The target is the Pseudomonas protease inhibitor Inh.

Target sequence: MASSLVLPSRESLAGQWQLSSSSSPARTCVLELAAQPPMLTGDLECATELLGERPSGWEPTPDGLWLFDQQGSGLVHLNRDGAGYSVSRQQGELTLGRKSRD

Starting binder: SREARIRFIEEVEELHRALRGSKAPKAAAPFSYMYDRVMPRVDEYSEEELERIRGLFERMYERVERAVAAAEAAQ

All structures here, and all gains and losses in binding, are computed rather than measured.

## Design 1

Problem: Binder E49 grazes target V6, while binder R63 lies against target F68, salt-bridges E59 and hydrogen-bonds to the W58 backbone. Say we engineer E49T and R63M into helix 3. Gain, loss, or no real change in binding?

Solution: A predicted loss, so the starting binder remains the current lead. T49 only brushes target L5 to L7. M63 keeps the F68 contact but gives up both polar links, a plausible cost.

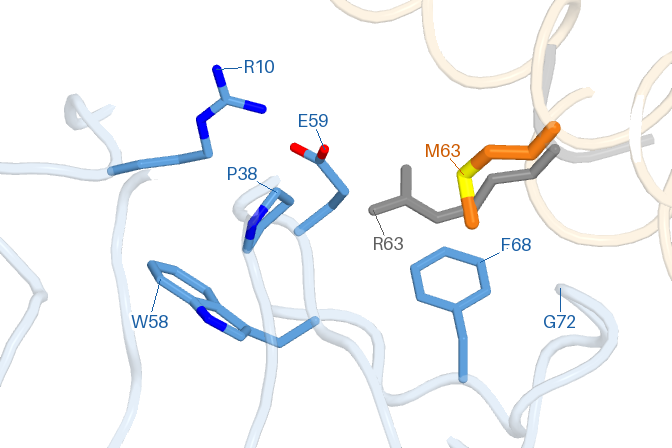
R63M near target W58, E59 and F68, with the old side chain gray, the new one orange and target residues blue. Dashes in these pictures mark polar contacts in a single prediction; the text goes by what most predictions agree on, which may be fewer bonds.

## Design 2

Problem: Binder P40, in helix 2, has no lasting target contact; R52, in helix 3, rests on target L7. State how P40A with R52N alters the interaction.

Solution: The modelled interaction is enhanced, and this becomes the current lead. A40 makes no steady contact and N52 only skims L7, but binder M34 now reaches target W66. Removing a proline may relax the helix, though neither replacement is tested alone.

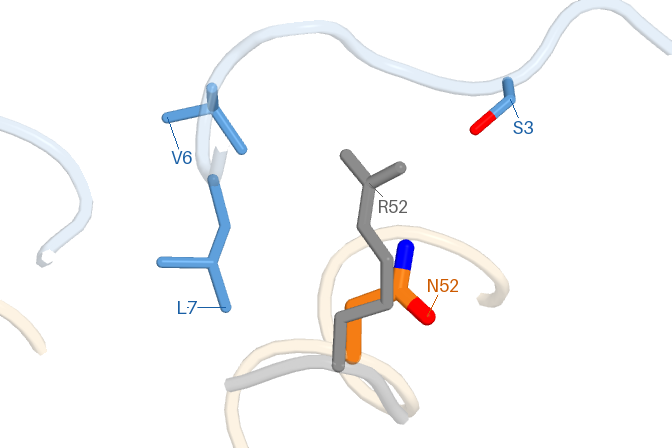
R52N beside target V6 and L7.

## Design 3

Problem: Binder A27, in helix 2, brushes target G72 to G74. Binder R59, in helix 3, salt-bridges target E59 near the like-charged R10. With A27Y and R59I, is binding tightened or loosened?

Solution: Loosened, by the look of the prediction. Y27 meets target Q71 and S73, but I59 cannot form the salt bridge, and binder K26 loses its backbone hydrogen bond to target G74. These losses probably outweigh the added packing.

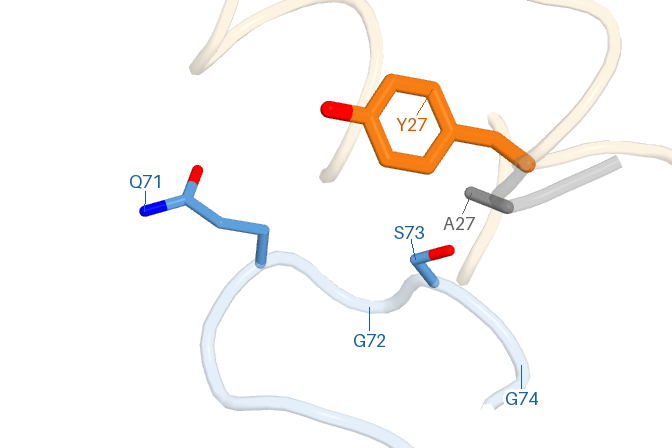
A27Y with target Q71 to G74.

## Design 4

Problem: Binder E48, in helix 3, makes no steady contact, and R59 pairs with target E59. Say we introduce E48L and R59E. Gain, loss, or no real change?

Solution: A computed loss. The binder's new glutamate pairs with target R10 but sits near target E59, and L48 adds no contact. The acidic neighbour seems the more useful partner in this mixed-charge patch.

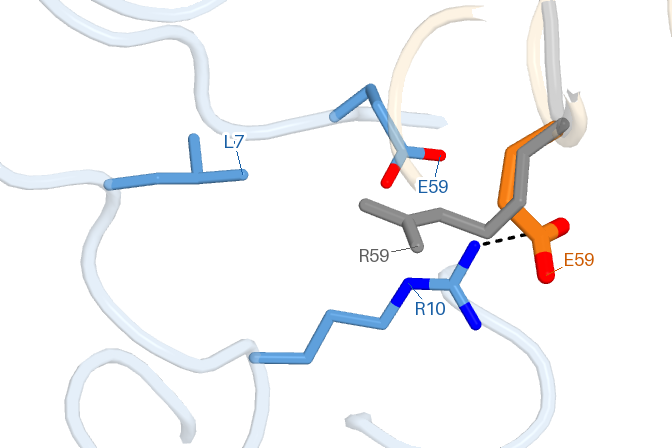
R59E near target R10 and E59.

## Design 5

Problem: Binder Y33, in helix 2, lies against target W66 and H77, hydrogen-bonding to the latter; R59 bridges to target E59. State how Y33E with R59M alters the interaction.

Solution: The predicted interaction is greatly diminished. No reliable bound arrangement emerges, so the new contacts are unknown. Giving up an aromatic ring and a salt bridge together is a likely cause.

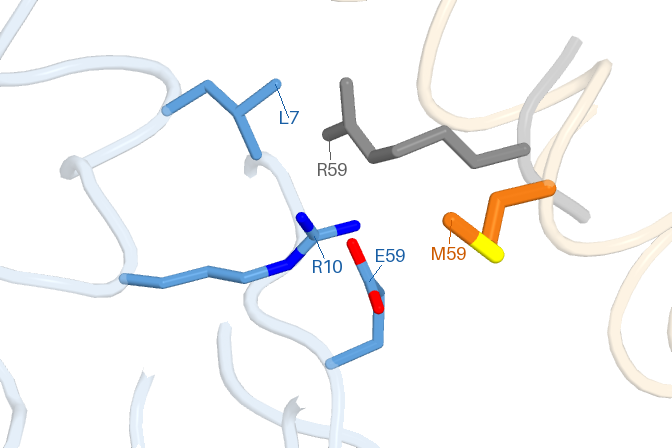
R59M near target L7, R10 and E59.

## Design 6

Problem: Binder K26, in helix 2, touches target S73 and bonds backbone to backbone with G74. Binder L56, in helix 3, nestles among target L7, E59, T61 and P62. With K26Y and L56T, is binding tightened or loosened?

Solution: Much loosened, in the prediction. The binder cannot be placed with confidence. Threonine, shorter and more polar, may fill the leucine's niche poorly, but the tyrosine could also contribute.

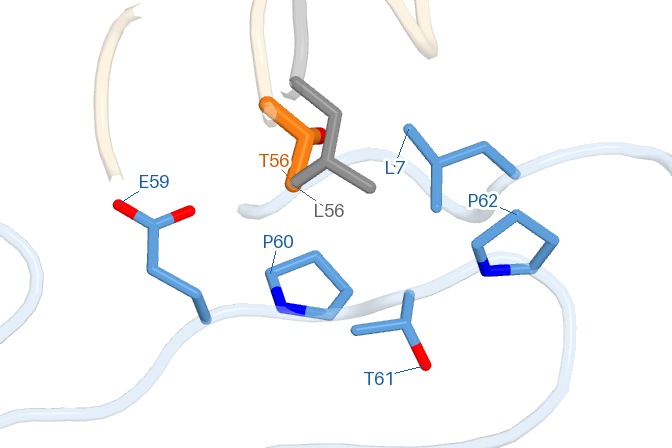
L56T among target L7, E59, T61 and P62.

## Design 7

Problem: In binder helix 2, P30 sits against target W66, F68 and G74, and M34 against target T61, P62 and W66. Say we build in P30T and M34L. Gain, loss, or no real change?

Solution: A predicted loss. T30 keeps the packing and hydrogen-bonds to the G74 backbone, while L34 reaches only T61. Hydrogen bonds from binder K26 to target G74 and binder Y33 to target H77 disappear, perhaps offsetting the new one.

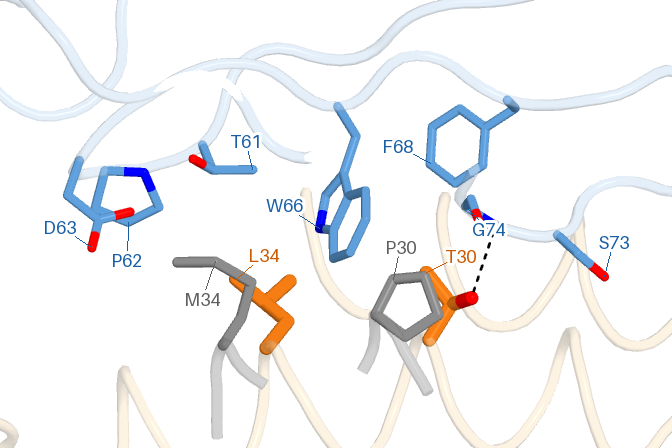
P30T and M34L with target T61, W66, F68 and G74.

## Design 8

Problem: Binder P30 contacts target W66, F68 and G74; in the current lead, E49 rests on target V6. State how P30T with E49V alters the interaction.

Solution: The computed interaction is diminished. V49 still meets V6 and T30 again bonds to G74, but the binder's K26 and Y33 hydrogen bonds vanish again. Threonine may shift helix 2 unfavorably in this setting.

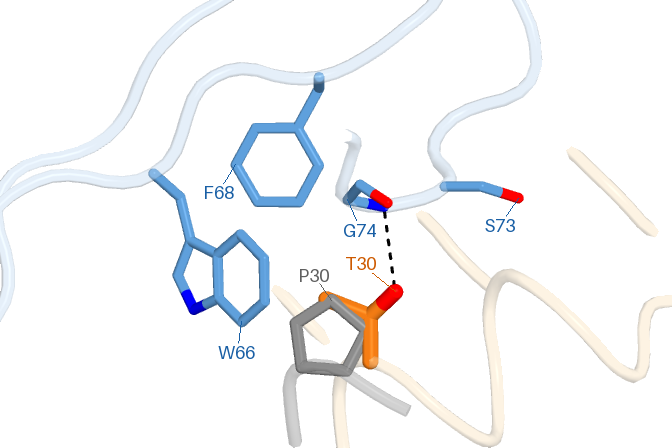
P30T beside target W66, F68 and G74.

## Design 9

Problem: Binder P30 lies against target W66, F68 and G74, and N52 skims target L7. With P30Y and N52V, is binding tightened or loosened?

Solution: Greatly loosened, as modelled. V52 settles against L7, but Y30 loses F68, and the binder's K26 and Y33 hydrogen bonds go too. Tyrosine is probably too bulky for this spot.

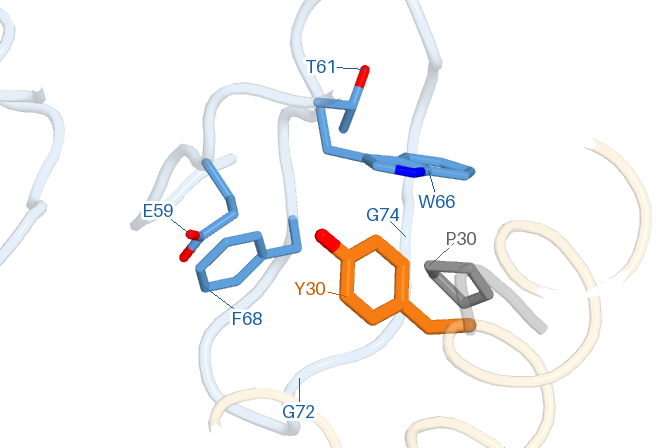
P30Y with target W66, F68 and G74.

## Design 10

Problem: Binder V38, in helix 2, grazes target P62, and R59 pairs with target E59. Say we engineer in V38M and R59Y. Gain, loss, or no real change?

Solution: A large predicted loss. There is no dependable complex to inspect. Tyrosine cannot supply arginine's charge, and the longer methionine might crowd the interface.

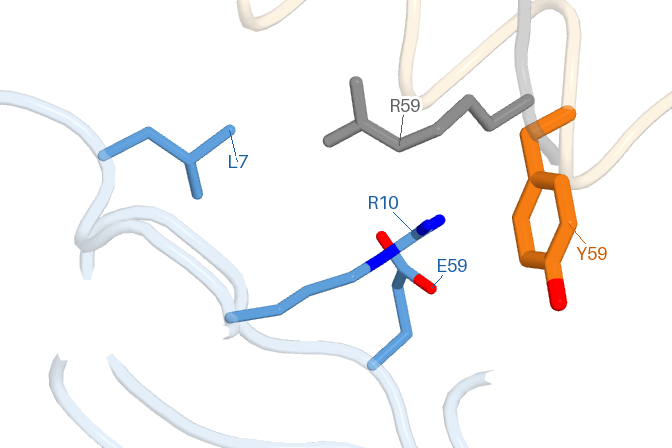
R59Y near target L7, R10 and E59.

## Design 11

Problem: Binder P30 touches target W66, F68 and G74; Y33 touches target W66 and bonds to H77. State how P30A with Y33W alters the interaction.

Solution: The modelled interaction is diminished. A30 retains only W66, and W33 meets both target rings without the hydrogen bond. Alanine may be too small, though the two effects cannot be separated.

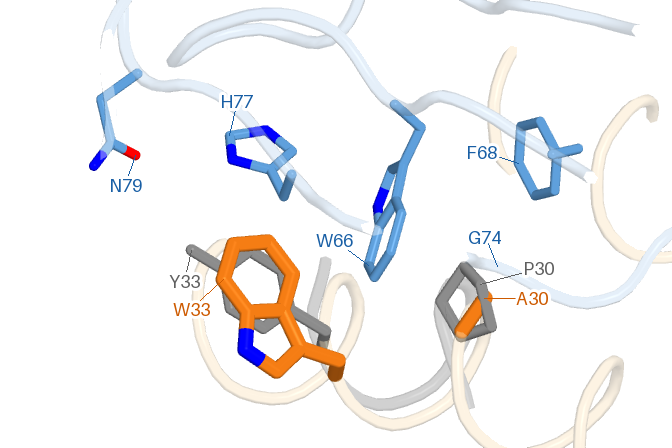
P30A and Y33W with target W66, F68 and H77.

## Design 12

Problem: Binder M34 spans target T61, P62 and W66, and R59 salt-bridges target E59. With M34S and R59M, is binding tightened or loosened?

Solution: Loosened, by the computed estimate. S34 hydrogen-bonds to W66 and binder V38 settles on target P62, while M59 merely leans on target R10. The missing salt bridge is a reasonable suspect.

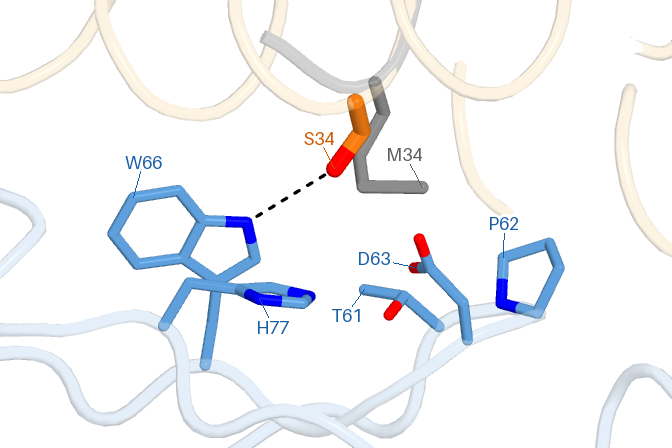
M34S near target T61, P62 and W66.

## Design 13

Problem: Binder V12, in helix 1, has no lasting target contact; M34 covers target T61, P62 and W66. Say we introduce V12I and M34S. Gain, loss, or no real change?

Solution: A predicted gain, and both replacements join the current lead. S34 again bonds to W66, and binder V38 again meets target P62. Comparison with Design 12 suggests that keeping binder R59 matters, although I12, still without steady target contact, might help internally.

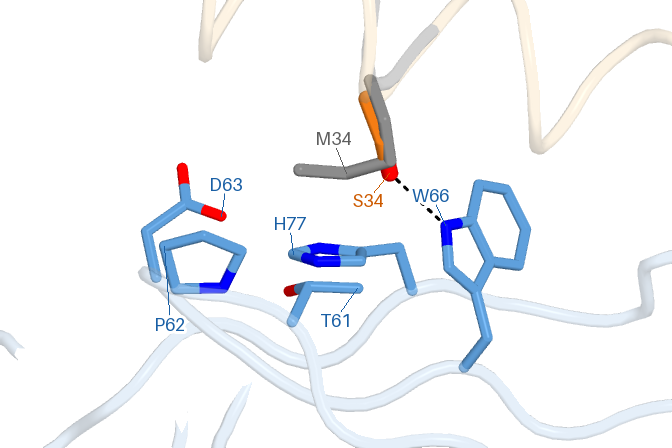
M34S with target T61, P62 and W66.

## Design 14

Problem: Binder P30 rests on target W66, F68 and G74, and E49 on target V6. State how P30T with E49T alters the interaction.

Solution: The predicted interaction is enhanced, and the current lead takes both. T30 touches W66 and hydrogen-bonds to the G74 backbone; T49 keeps V6 and bonds to the target's L5 backbone. Short hydroxyl side chains plausibly suit such exposed backbone. Each appears earlier in a losing design, so the accompanying residues, perhaps including binder S34, seem to matter.

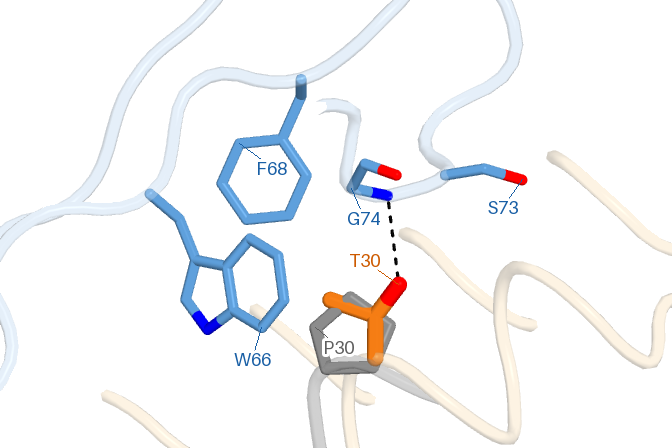
P30T near target W66, S73 and G74.

## Design 15

Problem: In binder helix 3, L56 contacts target L7, E59 and T61, and A67 brushes target Q71. With L56F and A67E, is binding tightened or loosened?

Solution: Loosened, going by the prediction. F56 trades L7 for target P62, and binder I53 also loses L7. E67 hydrogen-bonds to target G72 and S73 but approaches the acidic D69. Lost packing and repulsion may outweigh the new bonds.

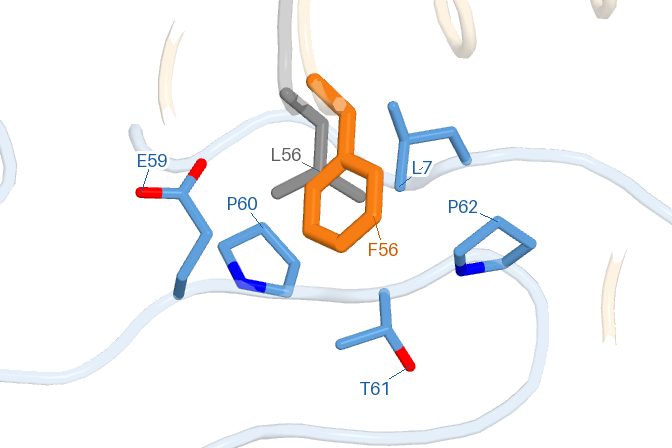
L56F among target L7, E59, T61 and P62.

## Design 16

Problem: In the current lead, K26 leans on target S73, and R63 on target F68. Say we build in K26N and R63E. Gain, loss, or no real change?

Solution: A large computed loss. N26 hardly reaches S73, and E63 has no steady contact. Both may be too short, and glutamate may be unwelcome near target E59.

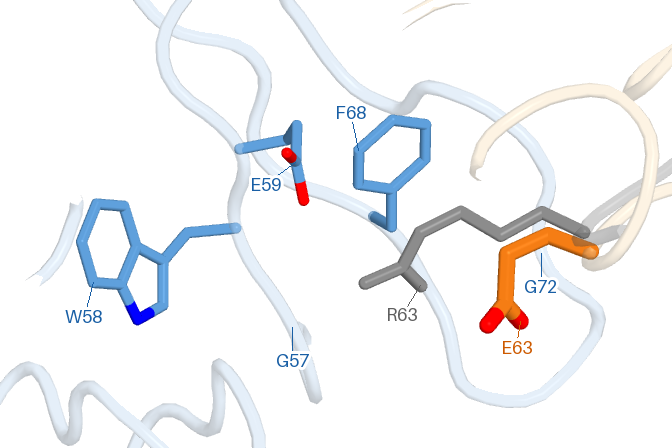
R63E near target W58, E59 and F68.

## What the target wants

Design 14 is the best overall, carrying V12I, P30T, M34S, P40A, E49T and R52N. It is predicted to bind far better than the starting binder, with a confidently modelled interface.

Final sequence: SREARIRFIEEIEELHRALRGSKAPKAAATFSYSYDRVMARVDEYSEETLENIRGLFERMYERVERAVAAAEAAQ

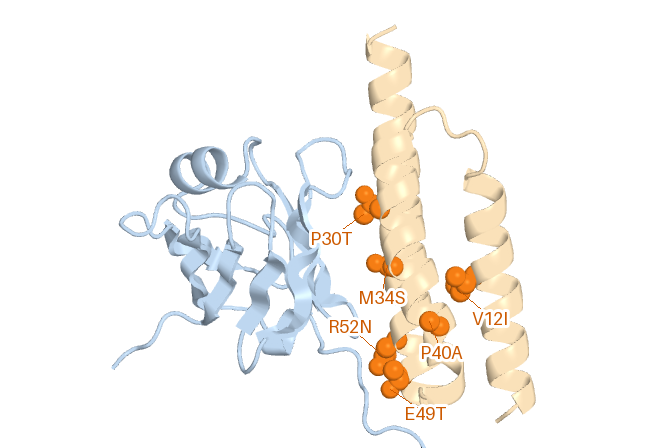
The final complex, with the target pale blue, the binder pale orange and side chains that differ from the start as orange spheres.

Because replacements come in pairs, preferences at single positions are inferences. On binder helix 2, the predictions favor aromatic Y33 against target W66 and H77, with small hydroxyl residues at 30 and 34 bonding to target G74 and W66 in the final combination. Binder R37 adds a salt bridge to target D63.

On binder helix 3, they favor threonine at 49 for the target's L5 backbone, aliphatic I53 and L56 over target L7, arginine at 59 for target E59, and a long arginine at 63 against target F68.

They disfavor a bulky ring at binder position 30, and every tested pair that replaces binder K26, Y33, L56, R59 or R63.